Q: A lysine sits on an exposed helix of 4-oxalocrotonate tautomerase from Marinomonas mediterranea, with an arginine shortly before it and a second lysine shortly after. What does a nanobody need in order to hold that surface? The target sequence is: MPLVRIYVDQTRSDAETASLSNTLQECLVSDFNVPRDDQFHIIHKLDRTQRTINTSYAMPKGKQRSNDWILIEITGGKPRLKEMKARFYKVAATKISVALNIDPADIMFVLSHNHIEDWSFSHGDIATLPKEA
The starting nanobody is: QVQLQESGGGLVQAGGSLRLSCAASGSISDGDVVGWYRQAPGKQREFVAISYEGKTVYAGSVKGRFTISRDNAKNTVYLQMNSLEPEDTAVYYCNVLTEKDDYWGQGTQVTVSA

Predicted starting complex, target first:
Amino acid sequence: MPLVRIYVDQTRSDAETASLSNTLQECLVSDFNVPRDDQFHIIHKLDRTQRTINTSYAMPKGKQRSNDWILIEITGGKPRLKEMKARFYKVAATKISVALNIDPADIMFVLSHNHIEDWSFSHGDIATLPKEA
Amino acid sequence: QVQLQESGGGLVQAGGSLRLSCAASGSISDGDVVGWYRQAPGKQREFVAISYEGKTVYAGSVKGRFTISRDNAKNTVYLQMNSLEPEDTAVYYCNVLTEKDDYWGQGTQVTVSA
Repeated sequence: MPLVRIYVDQTRSDAETASLSNTLQECLVSDFNVPRDDQFHIIHKLDRTQRTINTSYAMPKGKQRSNDWILIEITGGKPRLKEMKARFYKVAATKISVALNIDPADIMFVLSHNHIEDWSFSHGDIATLPKEA
Repeated sequence: QVQLQESGGGLVQAGGSLRLSCAASGSISDGDVVGWYRQAPGKQREFVAISYEGKTVYAGSVKGRFTISRDNAKNTVYLQMNSLEPEDTAVYYCNVLTEKDDYWGQGTQVTVSA
């Protein structure tokens, strides 16, 4: 059920963003029990005029975000346990950092959730219980 | 449960080399993420090197000087550290991320003197 928005620097290739999307989906499947076919990812390639980011906020002293900064916004249909979220952030940031050859410090997540009734996948029908693959 | 034990740390002069080893008590496969992190006094633990499915990534400060490798048959992860600088002084930690768990070693001290 997650809707994902992925924001990357405009210099990223289509192959790199596809690798990011698929790597992220594998993490959603393994850590959040998302069905494999439940992949709805929107890629935004941004130039520098389309973003204003602070390079040091909430970073360890002396560490800075770079132009490789990535934002991953996830809207889910249900709440998740803090421990599940903590593991998901670590696993996803680490695997994406390797896939894109970037410092994991540049990967930022925002996770939010609503309820299953807040979703309509098609035909104007209200969503019901998620299907299992 | 996997237990990780680092070794190979010590005192070395600037420009020198060290090789760190991390022995795992269980199997490591290419599907597991392996890595090295370090923590200097008064700082947060920072990323050094990661290896996953045949690919590697390095922190900018160590790229070209450090090499992560693994021997899955021996369940061992290595960090070759060359051209060491005083700024590399830290406790170095081995990390293994499996499908279900995140394992950390106890750390090994590396001290680089000017």

A: That lysine is K90, its neighbours are R87 and K95, and residues are numbered sequentially along each chain. The same helix offers the greasier V91, T94 and V98, and nearby loops add P60, N101, I102 and D103. The nanobody meets the site with all three CDRs and some framework. Structures and outcomes here are computed, not measured: with no laboratory data, each effect is called from how a structure prediction model scores the interface.

Q: Take V33Y/N95E first. In the starting design, which is the first reference, V33 in CDR1 packs against the target's T94 and K95, while N95 in CDR3 only grazes K90. What does the pair do?

A: It is a far better predicted binder, and it becomes the reference. Y33 keeps T94 and K95 and adds V98. E95 forms a salt bridge with K90, replacing the one the binder's D102 made, and the binder's Y37 gains a hydrogen bond to K90. A larger aromatic ring and a negative charge facing a lysine plausibly both help, but the pair doesn't show each one's share.

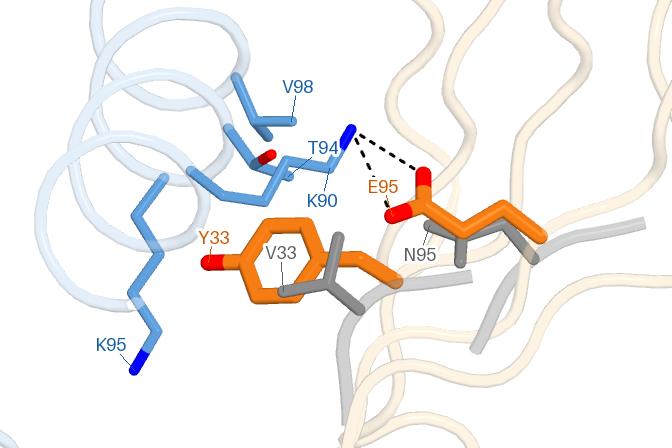
V33Y and N95E in close-up, with old side chains in gray, new ones in orange, and the target's K90, T94, K95 and V98 in blue. The close-ups each come from a single predicted structure, whose polar contacts are dashed; a bond that most other predictions lack is treated as absent in the text.

Q: Next, E99P in CDR3. E99 has a backbone hydrogen bond to the target's R87, and its side chain forms a salt bridge with K95. What happens with proline there?

A: The substitution is predicted to be tolerated, scoring about level with the reference, which stays in place. P99 keeps the backbone bond to R87 but loses the salt bridge. The likely reading is that this charge pair adds little here.

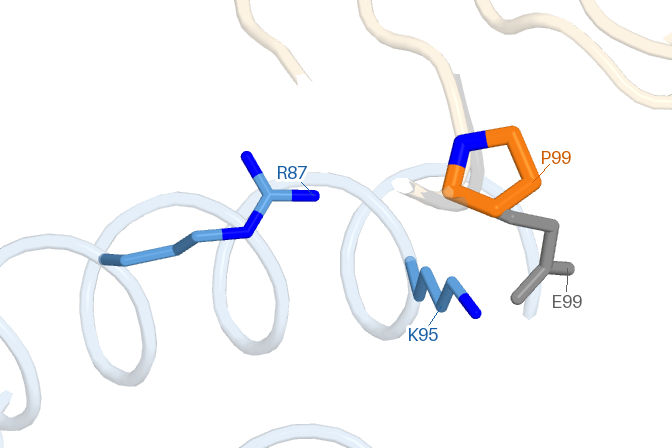
E99P in close-up, with the target's R87 and K95.

Q: Now K55W/D102E. K55 in CDR2 lies against the target's V98, and D102 in CDR3 makes marginal contact with R87 and K90. How does the variant fare?

A: It underperforms badly in silico, and the reference is unchanged. The model no longer places the complex with confidence, so there are no new contacts to interpret. D102E keeps its charge, so the much bulkier tryptophan is the more obvious suspect, but nothing separates the two.

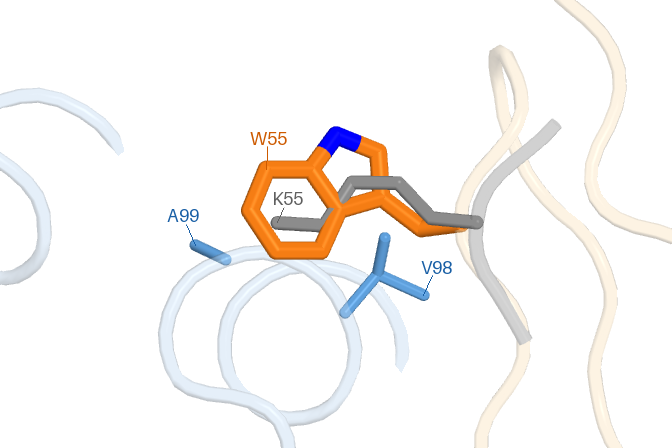
K55W laid onto the earlier design's pose, with the target's V98 and A99.

Q: What about Y33V/V57A? Y33 packs on the target's T94, K95 and V98, and V57 in CDR2 packs on V98, N101 and I102.

A: Together they are predicted to weaken binding severely, and the variant is dropped. Again the predicted pose is too uncertain to read. Both substitutions remove nonpolar surface, which may be the cause, though their shares are unknown.

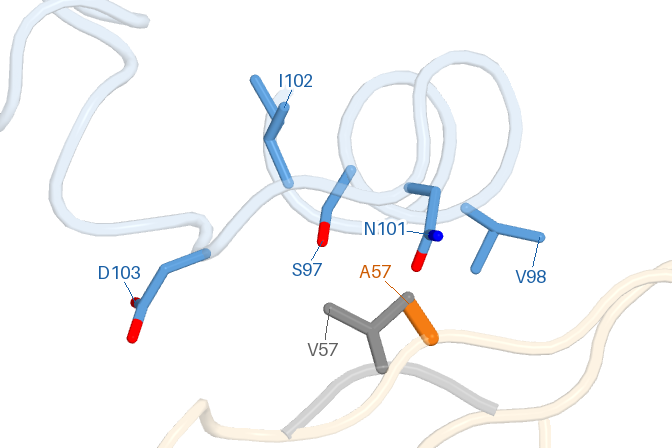
V57A in close-up, with the target's S97, V98, N101, I102 and D103.

Q: Suppose Y33V is paired with E99P instead. Y33 has the same three contacts, and E99 again has its backbone bond to R87 and its salt bridge with K95.

A: This variant is a poorer predicted binder, though not a collapse, and the reference holds. V33 still packs on T94 and K95 but loses V98. P99 keeps the bond to R87 without the salt bridge. Small shifts elsewhere, such as the binder's Y52 now reaching K95, don't make up the difference. Since E99P alone is neutral against this same reference, the lost tyrosine is the likelier cause.

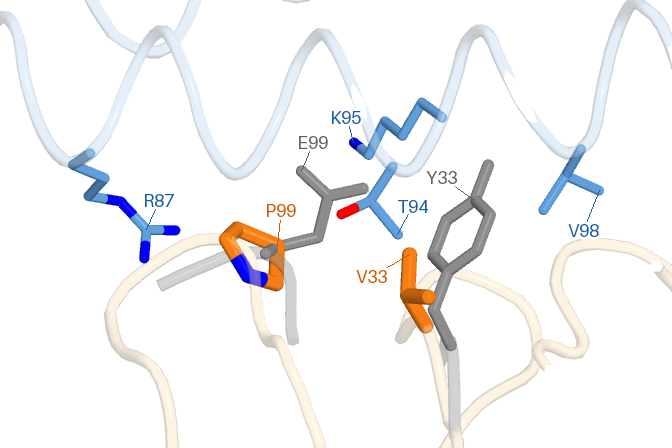
Y33V and E99P in close-up, with the target's R87, T94, K95 and V98.

Q: V57T changes one residue only. V57 packs on the target's V98, N101 and I102, and threonine is similar in size but carries a hydroxyl. What is the result?

A: It is predicted to be damaging, so the reference stays. T57 gains hydrogen bonds to N101 and to the backbone of S97, and still packs on N101 and I102, but it no longer packs on V98. The new polar contacts apparently don't repay the lost greasy one.

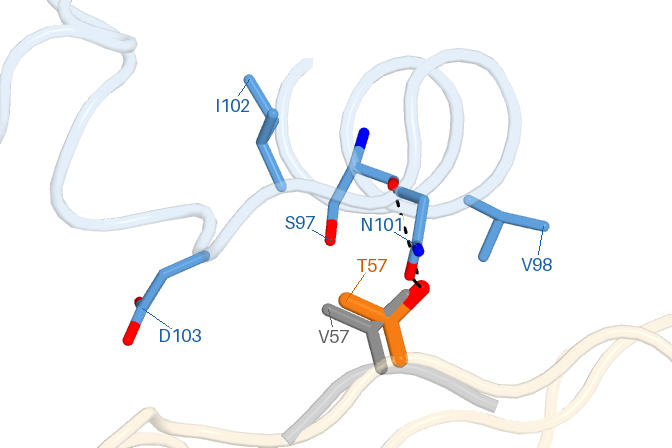
V57T in close-up, with the target's S97, V98, N101, I102 and D103.

Q: In CDR3, consider L97W/K100D. L97 packs on the target's V91 and T94, and K100 lies at the edge of R87.

A: The variant falls far below the reference in silico and isn't carried forward. No reliable pose remains. An acid near R87 should suit the charges, so tryptophan's bulk in place of leucine is a reasonable suspicion, but only that.

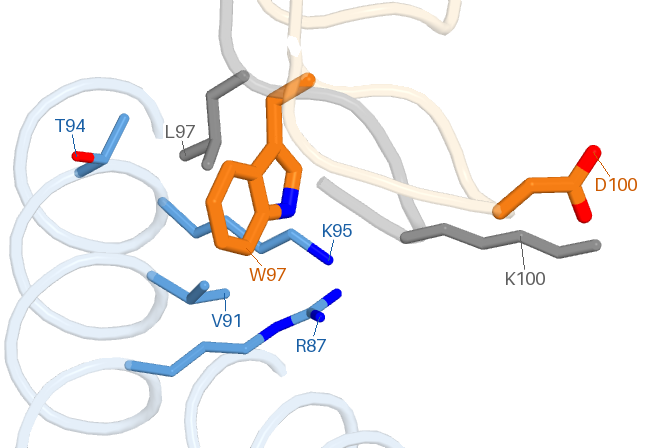
L97W and K100D in close-up, with the target's R87, V91, T94 and K95.

Q: And V57A/K100R? V57 has its contacts with V98, N101 and I102, and K100 is still at the edge of R87.

A: Predicted binding weakens greatly, and the reference is kept. The model can't settle on a pose here either. K100R preserves the positive charge, so the smaller alanine at position 57 is the likelier problem, though the pair doesn't prove it.

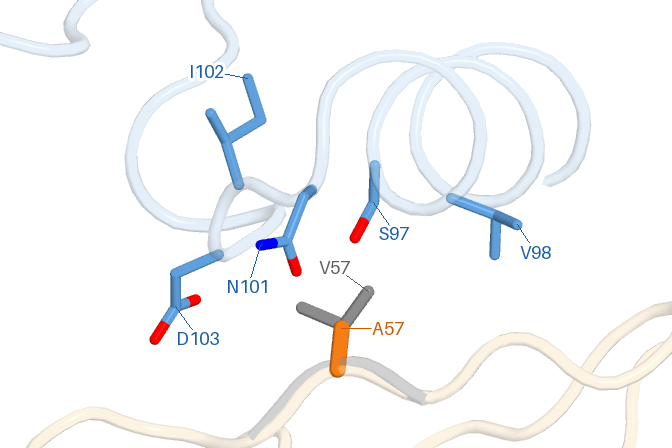
V57A laid onto the earlier design's pose, with the target's S97, V98, N101, I102 and D103.

Q: Next is Y33P/L97M. Y33 packs on T94, K95 and V98, and L97 on V91 and T94, all on the target.

A: It is a poorer predicted binder, and the reference remains. P33 keeps T94 and K95 but not V98. M97 holds V91 and T94 and also touches K90, and the binder's D101 gains a backbone hydrogen bond to R87. The loss of the tyrosine ring may outweigh those gains, but the two substitutions aren't separated.

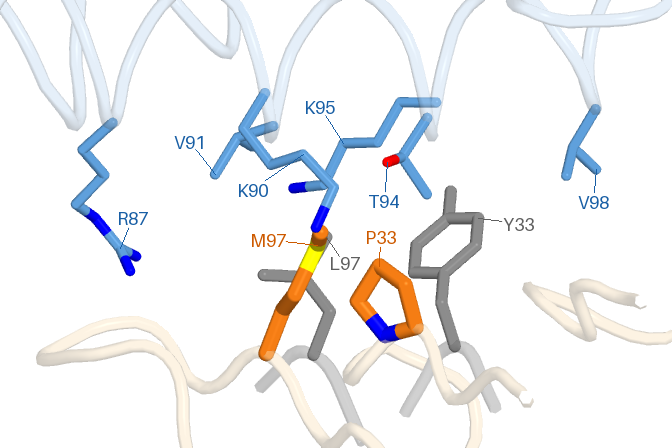
Y33P and L97M in close-up, with the target's R87, K90, V91, T94, K95 and V98.

Q: Try Y52H by itself. Y52 in CDR2 packs on the target's V98.

A: The substitution is predicted to be advantageous, and the variant becomes the new reference. H52 packs on V98 just as the tyrosine does, so the contacts don't explain the gain. Histidine is smaller and more polar, but linking that to the result would be a guess.

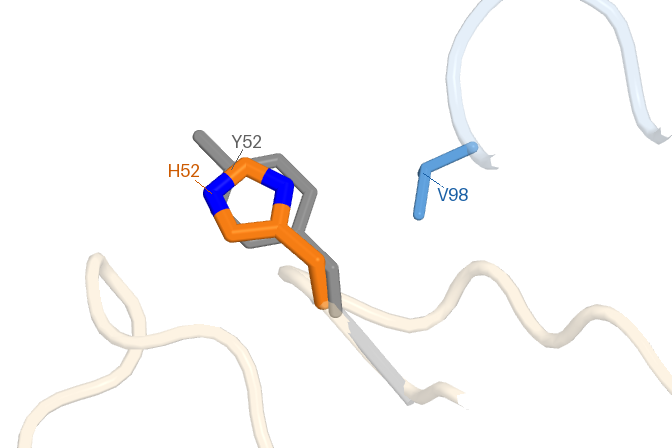
Y52H in close-up, with the target's V98.

Q: On that reference, what does I50V do? I50 in CDR2 packs on the target's T94 and V98.

A: The two score about the same, so I50V is tolerated and the reference stands. V50 keeps V98 and loses T94. It is slightly smaller but still greasy, which probably suffices.

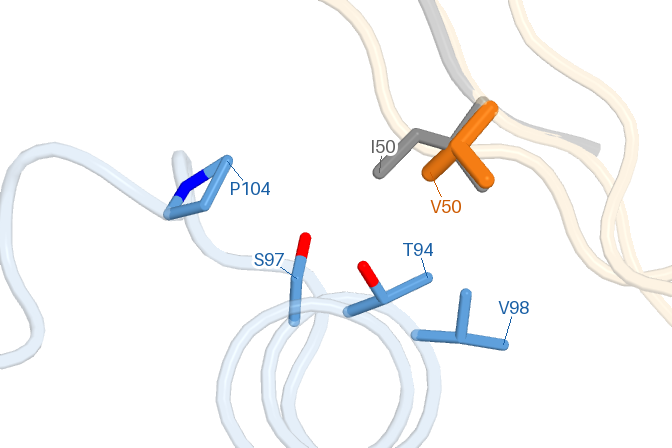
I50V in close-up, with the target's T94, S97, V98 and P104.

Q: L97N, also alone, puts a polar side chain where L97 packs on the target's V91 and T94. Where does it land?

A: Far below the reference, which is unchanged: the substitution is predicted to be highly damaging, and the pose is no longer dependable. The likely reason is that a polar amide is a poor replacement for leucine against V91.

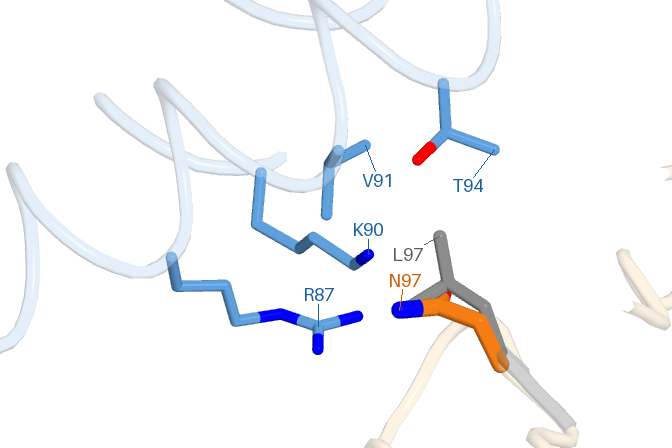
L97N laid onto the earlier design's pose, with the target's R87, K90, V91 and T94.

Q: Now E53K/E99P. E53 in CDR2 has no steady contact with the target. In this reference, E99 shows only its backbone bond to R87, without the salt bridge to K95.

A: The pair outperforms the reference in silico and replaces it. K53 also lacks a steady contact, and P99 keeps the backbone bond to R87, so the contacts leave the gain unexplained. E99P is neutral in the earlier background, which hints at E53K, but the background has since changed and the credit stays shared.

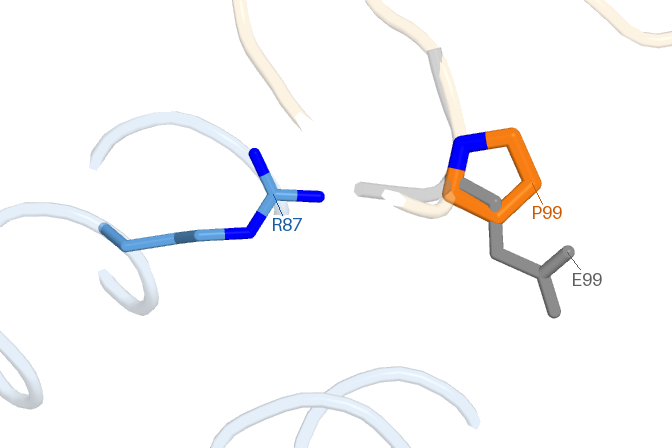
E99P in close-up, with the target's R87.

Q: What of Y33L/I50R? Y33 packs on T94, K95 and V98, and I50 on T94 and V98, all on the target.

A: It is a far poorer predicted binder, and the reference stays. No trustworthy pose survives. Arginine puts a positive charge into a greasy contact near the target's K95, a plausible cause, while leucine also gives up the aromatic ring.

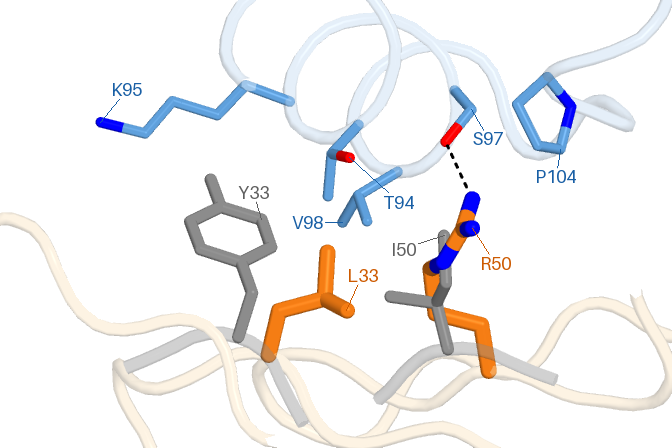
Y33L and I50R in close-up, with the target's T94, K95, S97, V98 and P104.

Q: And V57L/A59T? V57 packs on V98, N101 and I102, and A59, also in CDR2, just brushes the target's K63 and D103.

A: Predicted binding drops sharply, so the reference is retained. T59 gains hydrogen bonds to K63 and D103. L57 packs on S97, N101 and I102 but loses V98. Leucine's extra size may be awkward in this spot, though the pair leaves that open.

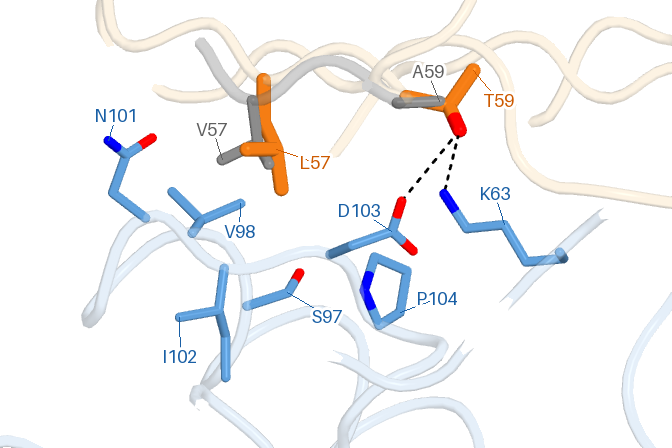
V57L and A59T in close-up, with the target's K63, S97, V98, N101, I102, D103 and P104.

Q: Then L97I/D102N. L97 packs on V91 and T94, and D102 lies close to the target's R87 and K90 with little real contact.

A: The variant underperforms in silico, and the reference is kept. I97 holds V91 and T94, N102 gains a hydrogen bond to R87, and the binder's D101 adds a salt bridge to R87, while V57 loses I102. Removing a negative charge beside two basic residues might hurt, but the contacts don't settle it.

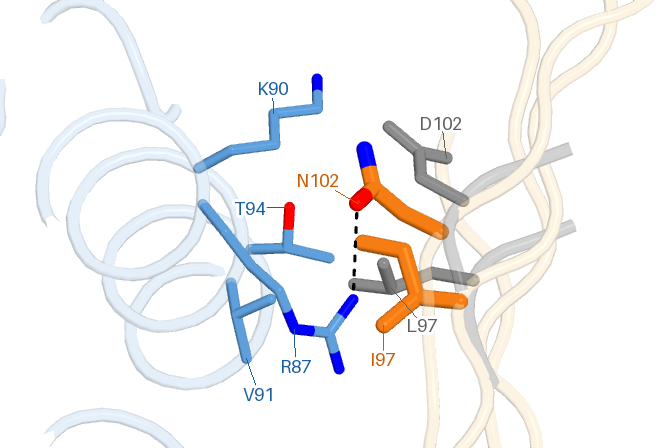
L97I and D102N in close-up, with the target's R87, K90, V91 and T94.

Q: Which design stands best at the end?

A: The reference carrying V33Y, N95E, Y52H, E53K and E99P. It is predicted to be a far better binder than the starting design, with a confidently modelled interface. Its sequence is: QVQLQESGGGLVQAGGSLRLSCAASGSISDGDYVGWYRQAPGKQREFVAISHKGKTVYAGSVKGRFTISRDNAKNTVYLQMNSLEPEDTAVYYCEVLTPKDDYWGQGTQVTVSA

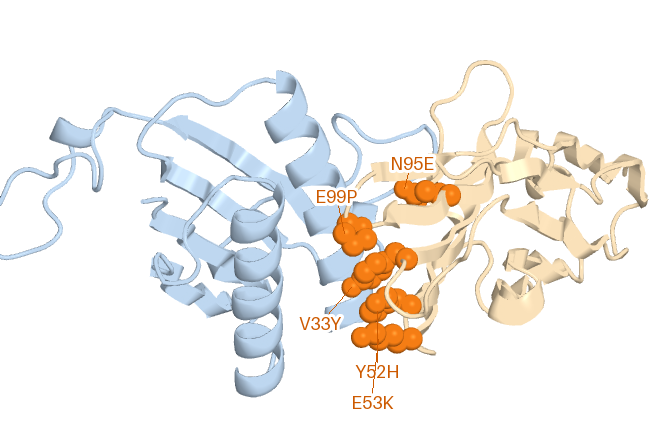
The whole final complex, with the target in pale blue, the binder in pale orange, and the side chains that differ from the start as orange spheres.

Q: So what does this target want from a binder?

A: The predictions favor a greasy core over T94 and V98, with acid placed against K90. At position 33 they favor tyrosine: valine, proline and leucine all appear in losing variants, though always with a partner. Position 57 favors valine. Threonine alone is worse, and alanine and leucine fail in pairs. Position 97 favors leucine. Asparagine alone is far worse, and tryptophan, methionine and isoleucine do no better than lose in company.

Position 50 accepts isoleucine or valine, while arginine appears only in a failed pair. Position 52 favors histidine over tyrosine, for reasons the contacts don't show. E95 suits K90 by charge, though its gain is shared with Y33. At position 99 the backbone bond to R87 survives proline, so the glutamate side chain seems dispensable. K53 is favored only as part of a pair.

What to avoid, on these predictions, is polarity at 97, the loss of V98 packing at 57, and extra hydrogen bonds bought at the expense of greasy contact. Tryptophan at 55 or 97 also looks risky, but neither is tested alone.